# Interface replacements in a minibinder against an Enterobacter SGNH/GDSL hydrolase

The target is an SGNH/GDSL hydrolase family protein from Enterobacter.

Target sequence: MGYALSTNGSVTSNASYFVTDFIQVAPLTTYICNKASNVVCCYDVNLKNIDVLSIHTNTPFTTPASAAFIRMHATPLNTADVLMVLHGNEMPSDYVPFGAPNKQDIEYVQAIKDVCSLFSVPVCDLFNESGVNLYNLSVFTLDNLHPNDVGAERISHNLVQQFNTVL

Starting binder sequence: QYFDIDDSEGAFDIILEYFKKSGYEYDILFENENTIRVKLEDNDEKVLEEVAKALVEKFKEKGFKNFKIEKGKDSLIIRIR

The predicted pose of the binder on its target:
């Protein structure tokens, strides 16, 4: 069941859309979204709807002075599309498919952790903390890349353990 | 040349800009990708007609071509095709 967001901040049943949860933002700060979100509601720390914005795909927008959270709605996404809201005024143009990196995978992992730290977002670092590594790929993967059933169980266990630690 | 064609995104920009300057109490909701409903607290027939005409003028001013505005009982329905 989908939902639509109206400009007064209310959420109604609607099969055409989904509505995000409250996304923490800073006031007077520029963000960019990779999907068109026609309605962006801005909320203060008390979750009072204080403004509404219209945003466009890959176009920067700036939060109002009292903004602490936003909500937005978008059309249902296929599984290949991810809704991204990023700090900054430029959407990354590069997607580097696995197997053709300009950087080592560990560098990307560290960059993700650095960005999340800037926004006080907790990170589950499965690359470094899953227990799957170069020495045991034959146990946990089908082809040194794709997890097999045992590998998937290991990753899932680690994820659950990390959520229990953060909570 | 644009990533998007003239569609509900562009229409919403125009509608929101109009209402932020208008002084009306409003609520704007997408019913789907091609249909936007605008509800007014003051839904008197003359107000709805005035708003509809103003929106038509704003759409034409911005070069927006593929739209239809229908007047409902307490709302305007903007269809984008």
């Amino acid at each position: 069941m989908g939902y639509a967001l109206s400009t007064n901040g209310s959420v109604t049943s609607n099969a055409s859309y989904f509505v995000t949860d409250f996304i923490q933002v800073a006031p007077l700060t520029t963000y960019i979204c990779n999907k068109a979100s026609n309605v962006v509601c801005c909320y203060d720390v008390n979750l009072k709807n204080i403004d509404v914005l219209s945003i466009h795909t890959n176009t920067p927008f700036t939060t109002p002075a009292s903004a602490a959270f936003i909500r937005m709605h978008a059309t249902p996404l296929n599984t290949a599309d991810v809704l991204m809201v990023l700090h900054g005024n430029e959407m990354p143009s590069d997607y580097v498919p696995f197997g053709a990196p300009n950087k080592q995978d560990i560098e990307y992992v560290q960059a993700i952790k650095d960005v999340c730290s800037l926004f006080s977002v907790p990170v589950c670092d499965l690359f470094n903390e899953s227990g799957v590594n170069l020495y045991n790929l034959s146990v946990f993967t089908l082809d040194n890349l794709h997890p097999n059933d045992v590998g998937a169980e290991r990753i899932s266990h680690n994820l659950v353990q990390q959520f229990n630690t953060v909570l | 040349q644009y990533f998007d064609i003239d569609d509900s995104e562009g229409a919403f920009d125009i509608i929101l800009e109009y209402f932020k300057k208008s002084g009306y109490e409003y609520d704007i909701l997408f019913e789907n990708e091609n249909t936007i409903r605008v509800k007014l607290e003051d839904n008197d027939e003359k107000v709805l007609e005035e708003v509809a005409k103003a929106l038509v003028e704003k759409f034409k001013e911005k070069g927006f071509k593929n739209f239809k505005i229908e007047k409902g009982k307490d709302s305007l329905i903007i269809r984008i095709r």

All structures and outcomes here are model predictions, not experimental measurements.

## Step 1

Phe12Tyr/Ile28Gly is predicted to weaken binding greatly relative to the starting baseline. On the binder's first helix, Phe12 rests against target Thr7, Asn38, Val39 and Ser54, whereas tyrosine keeps only Asn38 and Ser54. On its first strand, Gly28 preserves the backbone hydrogen bonds to target Thr7 but has no side chain to pack there. Lost packing at either site may outweigh a new contact between binder Tyr26 and target Thr7.

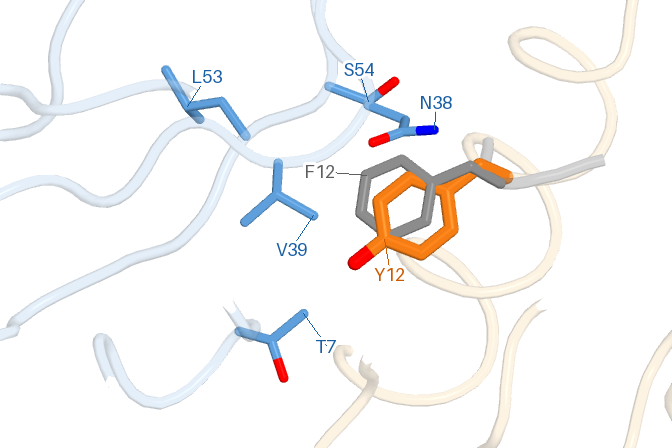
Phe12Tyr, with the old side chain in gray, the new one in orange, and target Thr7, Asn38, Val39 and Ser54 in blue. The close-ups each come from a single predicted structure, whose polar contacts are dashed; a bond that most other predictions lack is treated as absent in the text.

## Step 2

Asp13Tyr/Leu29Met/Glu33Gln is computed to be highly unfavorable. In the baseline, helix residue Asp13 hydrogen-bonds to target Ser54 and His56, strand residue Leu29 touches target Ala4 and Ser6, and the backbone of loop residue Glu33 bonds to target Tyr17. The variant cannot be placed reliably, so its contacts are unknown.

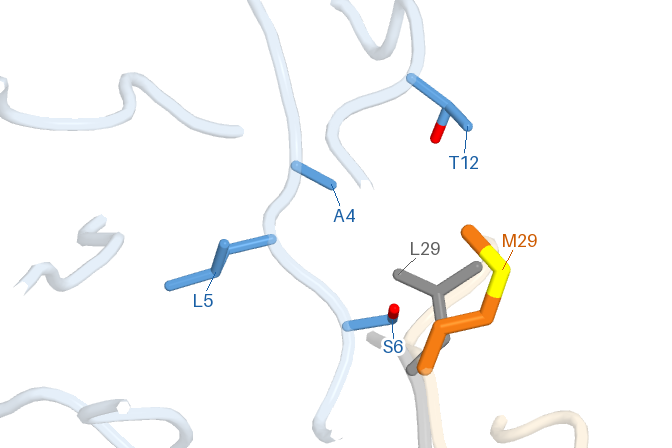
Leu29Met beside target Ala4, Leu5, Ser6 and Thr12.

## Step 3

The Glu9Asp/Phe12Ile/Phe30Leu variant is expected to be a much weaker binder. It shortens the helix residue that bonds to target His56 and removes both rings lying against target Asn38 and Val39, of which binder Phe30 also reaches target Tyr17 and His73. No dependable complex emerges, but smaller aliphatic side chains may cover this patch poorly.

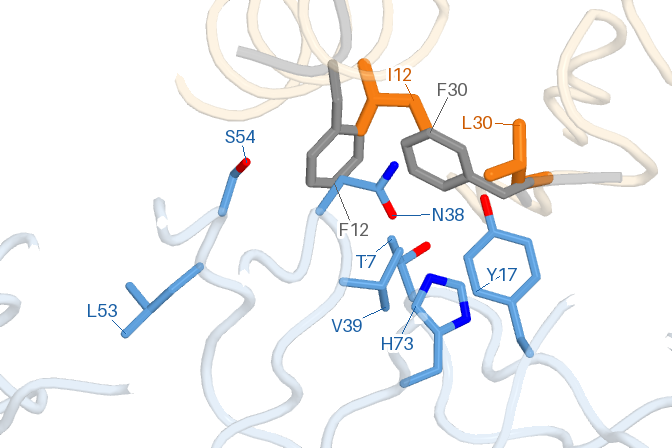
Phe30Leu and Phe12Ile among target Tyr17, Asn38, Val39, Ser54 and His73.

## Step 4

Asp6Tyr/Phe12His/Phe30Tyr is predicted to strengthen binding and becomes the baseline. His12 covers less of the target than phenylalanine, but its polar ring both touches and hydrogen-bonds to target Asn38, a plausible source of the gain. Tyr30 stays against target Tyr17, Asn38 and Val39 while losing His73, and binder Lys20 stops packing against target Val52. Loop position 6 has no lasting contact either way. No replacement can be credited alone.

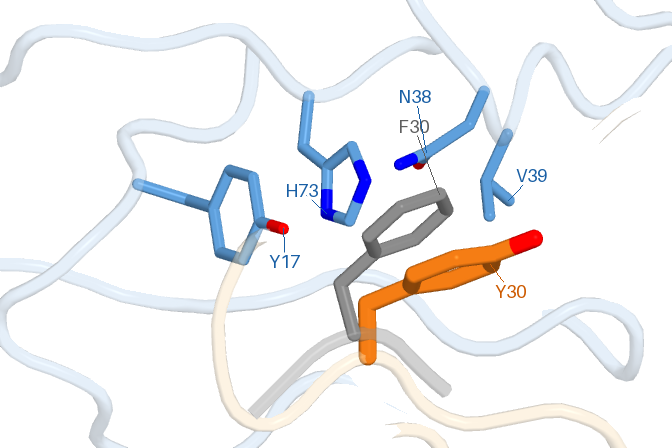
Phe30Tyr with target Tyr17, Asn38, Val39 and His73.

## Step 5

Asp27Ile/Tyr30Leu is predicted to weaken binding sharply. Strand residue Asp27 forms a hydrogen-bond network with target Ser6, Thr7 and Asn8, which isoleucine's nonpolar side chain cannot reproduce. Leu30 also removes the ring beside target Tyr17. Either loss could explain why the binder's position becomes uncertain.

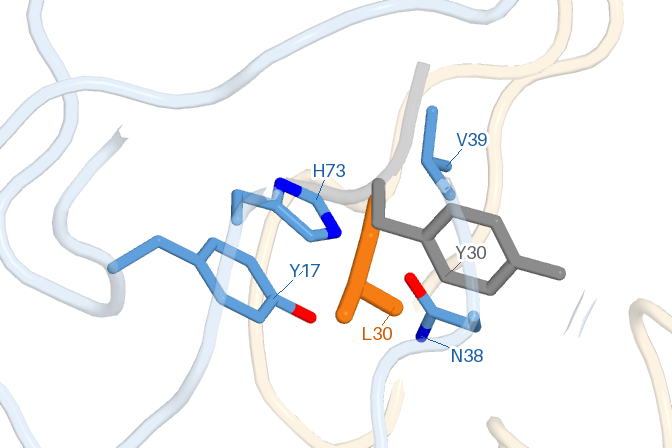
Tyr30Leu overlaid on the baseline pose, near target Tyr17, Asn38 and Val39.

## Step 6

With Asp13Ser/Tyr30Ile/Asn32Tyr, the design is expected to be a far weaker binder. Its docking is unresolved. Serine may be too short to bridge target Ser54 and His56, and isoleucine lacks a flat ring to lay against target Tyr17 and Asn38. Binder Asn32 bonds to target Tyr17 through its backbone, so that replacement is harder to interpret.

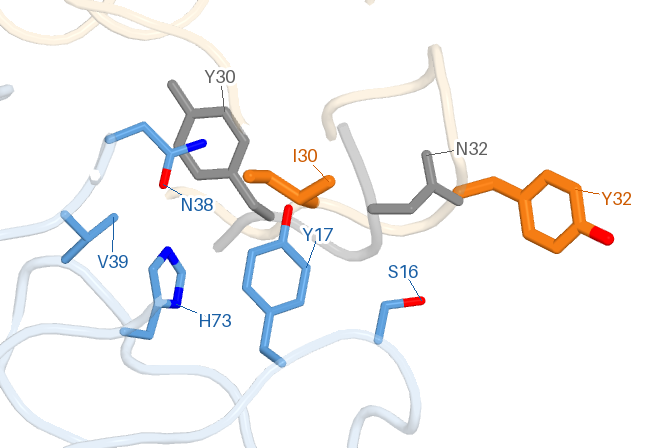
Tyr30Ile and Asn32Tyr near target Ser16, Tyr17, Asn38 and Val39.

## Step 7

His12Leu/Lys20Val/Glu31Leu/Glu33Leu is computed to be strongly unfavorable. Nonpolar side chains cannot maintain His12's hydrogen bond to target Asn38, helix residue Lys20's salt bridge with target Asp51, or Glu33's side-chain bond to target Tyr17. Binder Glu31 uses only its backbone, at target Asn14. No reliable arrangement is found, possibly because so much polar pairing disappears together.

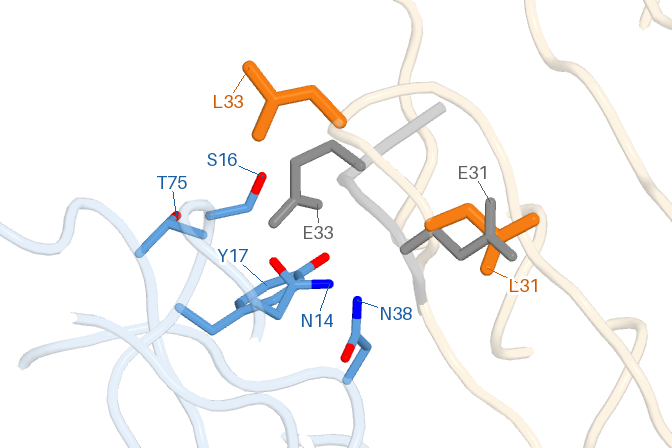
Glu33Leu and Glu31Leu overlaid on the baseline pose, with target Asn14, Ser16, Tyr17 and Asn38.

## Step 8

Asp13Gln/Leu29Tyr/Glu33Arg is predicted to weaken binding severely. It removes the charge facing target Ser54 and His56, adds bulk over target Ser6, and reverses the charge beside target Tyr17. Without a trustworthy structure for the variant, the cause remains open.

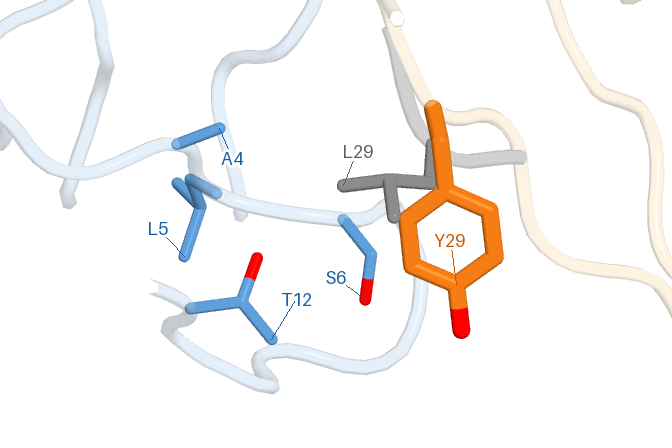
Leu29Tyr overlaid on the baseline pose, beside target Ala4, Ser6 and Thr12.

## Step 9

His12Leu/Leu29Asn/Tyr30Phe/Asn66Asp is computed to be very unfavorable. Leu12 trades the hydrogen bond and packing at target Asn38 for contact with Val39. Asn29 bonds to target Ser6 instead of resting on it, Phe30 keeps the ring contacts, and loop position 66 stays unengaged. The binder shifts: Glu9 and Asp13 lose their bonds to target His56, and Leu16 leaves target Leu53. This loosening of the helix may account for the result.

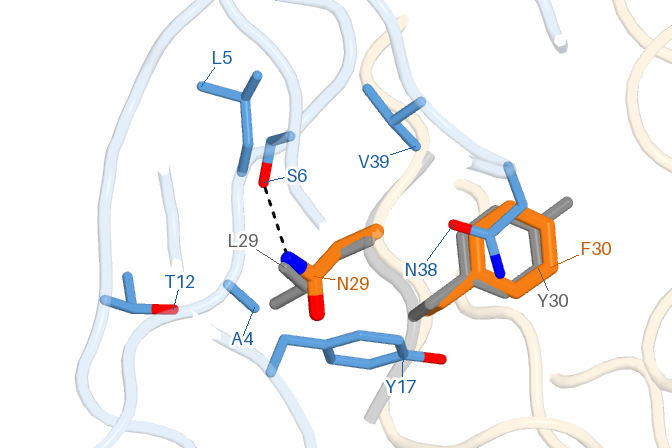
Tyr30Phe and Leu29Asn with target Ser6, Tyr17, Asn38 and Val39.

## Step 10

The Leu16Trp/Tyr26Thr variant is expected to be a much weaker binder. Helix residue Leu16 lies along target Val52, Leu53 and Ser54, and tryptophan also reaches Thr7 and Val39. Strand residue Thr26 adds backbone bonds to target Thr7, which tyrosine only grazes. However, the binder moves: Glu9 swaps its bond to target His56 for contacts with Ala36 and Thr57, Asp13 loses target Ser54, and Lys20's salt bridge breaks. The bulky indole may push the helix away from its polar partners.

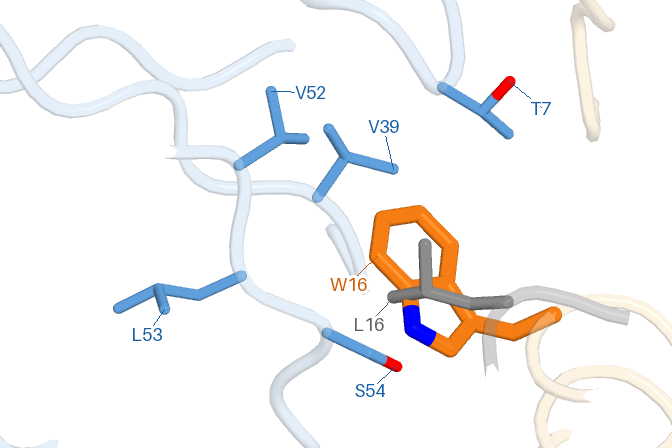
Leu16Trp among target Thr7, Val39, Val52, Leu53 and Ser54.

## Step 11

Glu9Ser/Asp13Leu/Asp27Glu is predicted to weaken binding greatly. Both binder carboxylates that bond to target His56 disappear, and the one fitted against target Ser6, Thr7 and Asn8 moves out by a methylene. The model settles on no clear placement, and either site could be responsible.

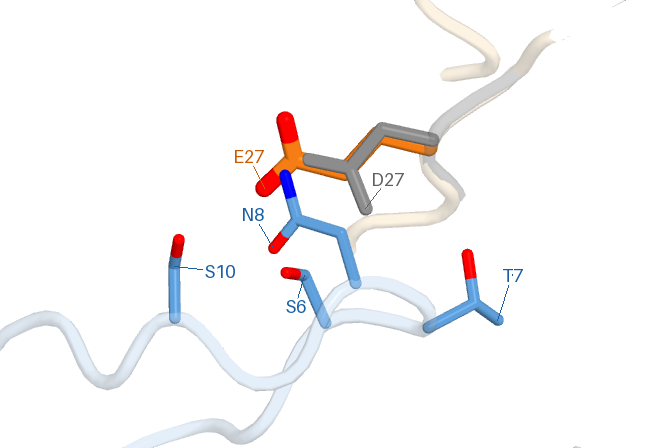
Asp27Glu overlaid on the baseline pose, by target Ser6, Thr7, Asn8 and Ser10.

## Step 12

Asp13Gln/Leu16Thr/Leu29Phe/Asn32Ile is computed to be highly unfavorable. The geometry is uncertain, but threonine probably offers too little nonpolar surface to target Val52 and Leu53, and glutamine may fit target Ser54 and His56 poorly. The effects of the strand replacements, beside target Ser6 and Tyr17, cannot be separated from these.

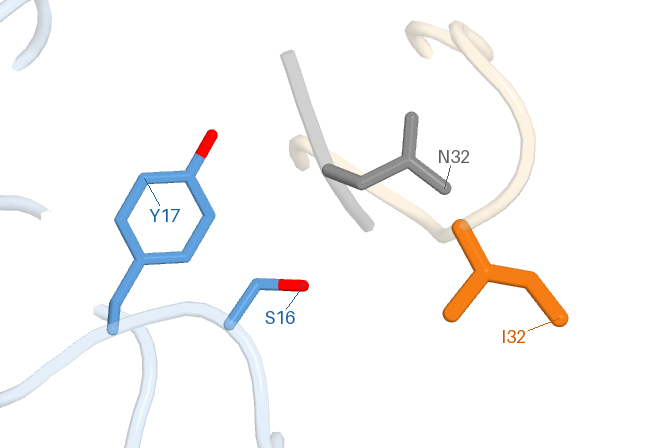
Asn32Ile overlaid on the baseline pose, next to target Ser16 and Tyr17.

## Step 13

The Ile28Leu/Glu31Asp variant is expected to be a stronger binder and becomes the baseline. Leu28 keeps the same contacts with target Thr7, while Asp31's backbone bonds to target Ser16 as well as Asn14. Binder Tyr30 gains a backbone bond to target Asn14, and binder Glu33 gains a bond to target Asn38 as binder His12 loses its own. The end of the strand appears to seat better.

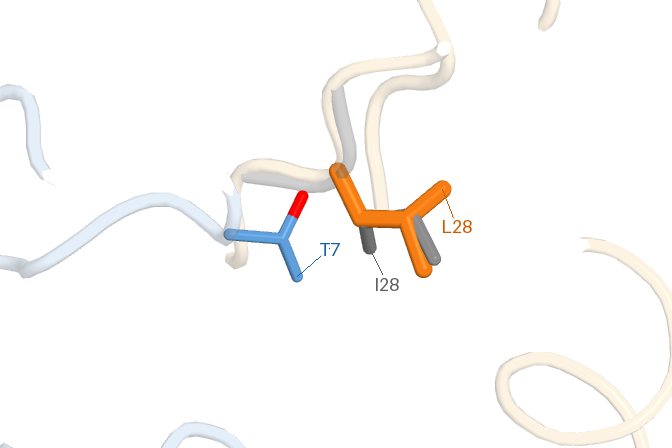
Ile28Leu against target Thr7.

## Step 14

Phe3Ile/Glu9Arg/Tyr18Phe/Leu28Ile is computed to be favorable and is carried forward as the baseline. Where Glu9 meets only target His56, the longer arginine lies against target Asn38 and His56 and hydrogen-bonds to Ser54 and the Ile55 backbone. Binder His12 regains its bond to target Asn38. Restoring Ile28 leaves its contacts unchanged, and positions 3 and 18 have no persistent ones. Arginine's reach and hydrogen-bond donors are a likely explanation, though it is not tested alone.

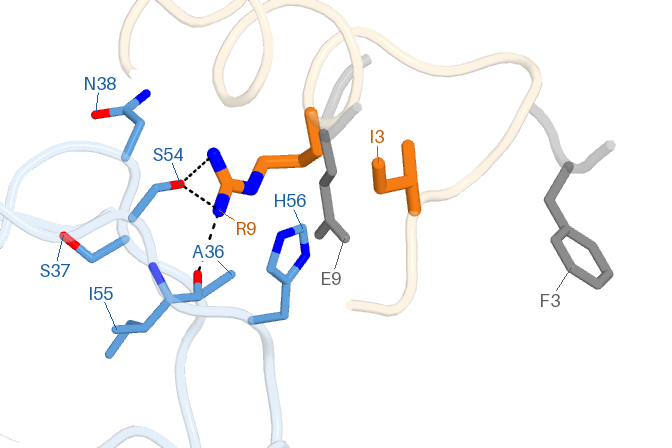
Glu9Arg and Phe3Ile, with target Asn38, Ser54, Ile55 and His56.

## Step 15

Gln1Glu/Leu16Ile/Asp31Val is predicted to weaken binding sharply. Ile16 retains target Val52 but loses Leu53 and Ser54, perhaps because branching nearer the backbone changes its reach. Val31 keeps the backbone bond to target Asn14 but drops Ser16. Neither residue at position 1 engages the target steadily.

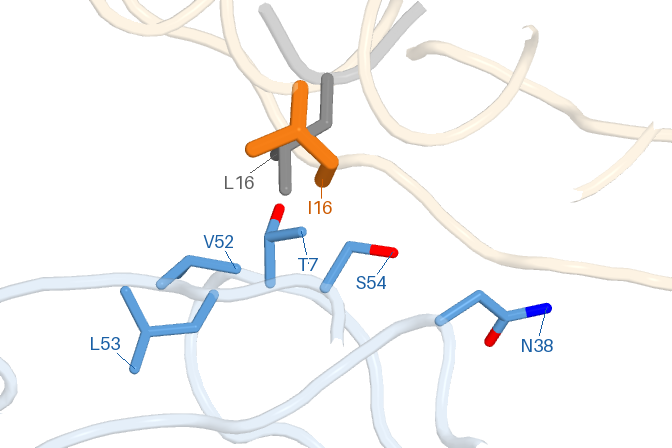
Leu16Ile near target Val52, Leu53 and Ser54.

## Step 16

With Gln1Tyr/Asp27His/Asn32Ala/Glu33Thr, the design is expected to be a far weaker binder. No credible complex is modelled. Histidine is unlikely to reproduce Asp27's network with target Ser6, Thr7 and Asn8, and threonine may be too short to match Glu33's contacts with target Tyr17, Asn38 and Thr75. The baseline side chains at positions 1 and 32 have no steady partners.

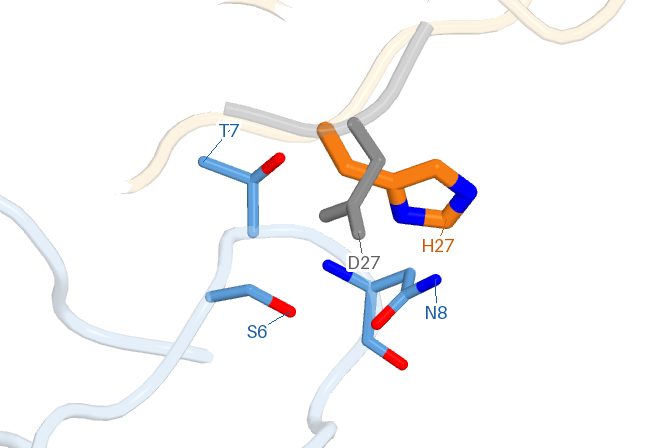
Asp27His overlaid on the baseline pose, beside target Ser6, Thr7 and Asn8.

## Step 17

Asp27Glu/Leu29His/Tyr30Phe is computed to be unfavorable. Glu27 bonds to target Ser6 and Ser10 but no longer to Thr7 or Asn8, suggesting that length matters even when charge is conserved. His29 still touches target Ser6. Phe30 keeps the ring packing but loses the backbone bond to target Asn14, and binder Glu33 loses its backbone bond to target Tyr17 and its bond to Asn38.

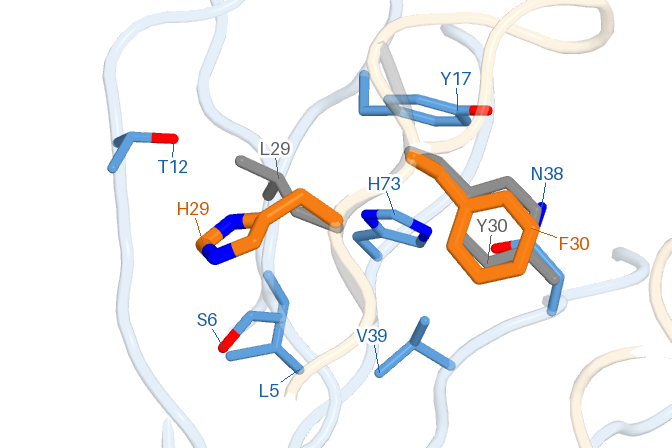
Tyr30Phe and Leu29His with target Ser6, Tyr17, Asn38 and Val39.

## Final design

The best design comes from step 14 and is expected to be a much stronger binder than the start. It carries Phe3Ile/Asp6Tyr/Glu9Arg/Phe12His/Tyr18Phe/Phe30Tyr/Glu31Asp.

Final binder sequence: QYIDIYDSRGAHDIILEFFKKSGYEYDILYDNENTIRVKLEDNDEKVLEEVAKALVEKFKEKGFKNFKIEKGKDSLIIRIR

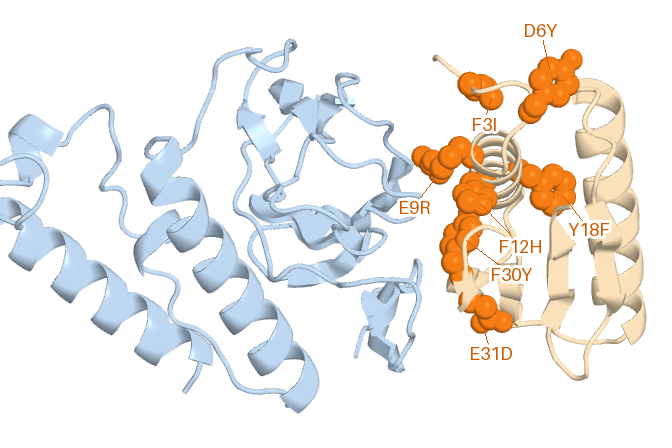
The whole final complex, with the target pale blue, the binder pale orange, and side chains that differ from the start as orange spheres.

## What this target wants

The predictions favor a helix and a strand that combine fitted polar contacts with compact packing. Because replacements always come in groups, individual preferences are inferences.

On the helix, they favor a long hydrogen-bond donor, Arg9, at target Ser54 and Ile55, and a polar ring, His12, at target Asn38. The short acid Asp13 bridges target Ser54 and His56, Leu16 covers target Val52 through Ser54, and positively charged Lys20 pairs with target Asp51.

On the strand and following loop, they favor Asp27 for the network at target Ser6 through Asn8, isoleucine or leucine at 28 against target Thr7, and Leu29 over target Ser6. An aromatic ring at 30, preferably tyrosine, covers target Tyr17, Asn38 and Val39. Binder Asp31 and Asn32 supply backbone bonds, while Glu33 has the length and polarity to reach target Tyr17 and Asn38.

The predictions argue against aliphatic residues at binder positions 12 and 30, glycine at 28, bulky or beta-branched residues at 16, and replacing Asp13 or Asp27. Extra packing is not expected to help when it displaces established polar contacts.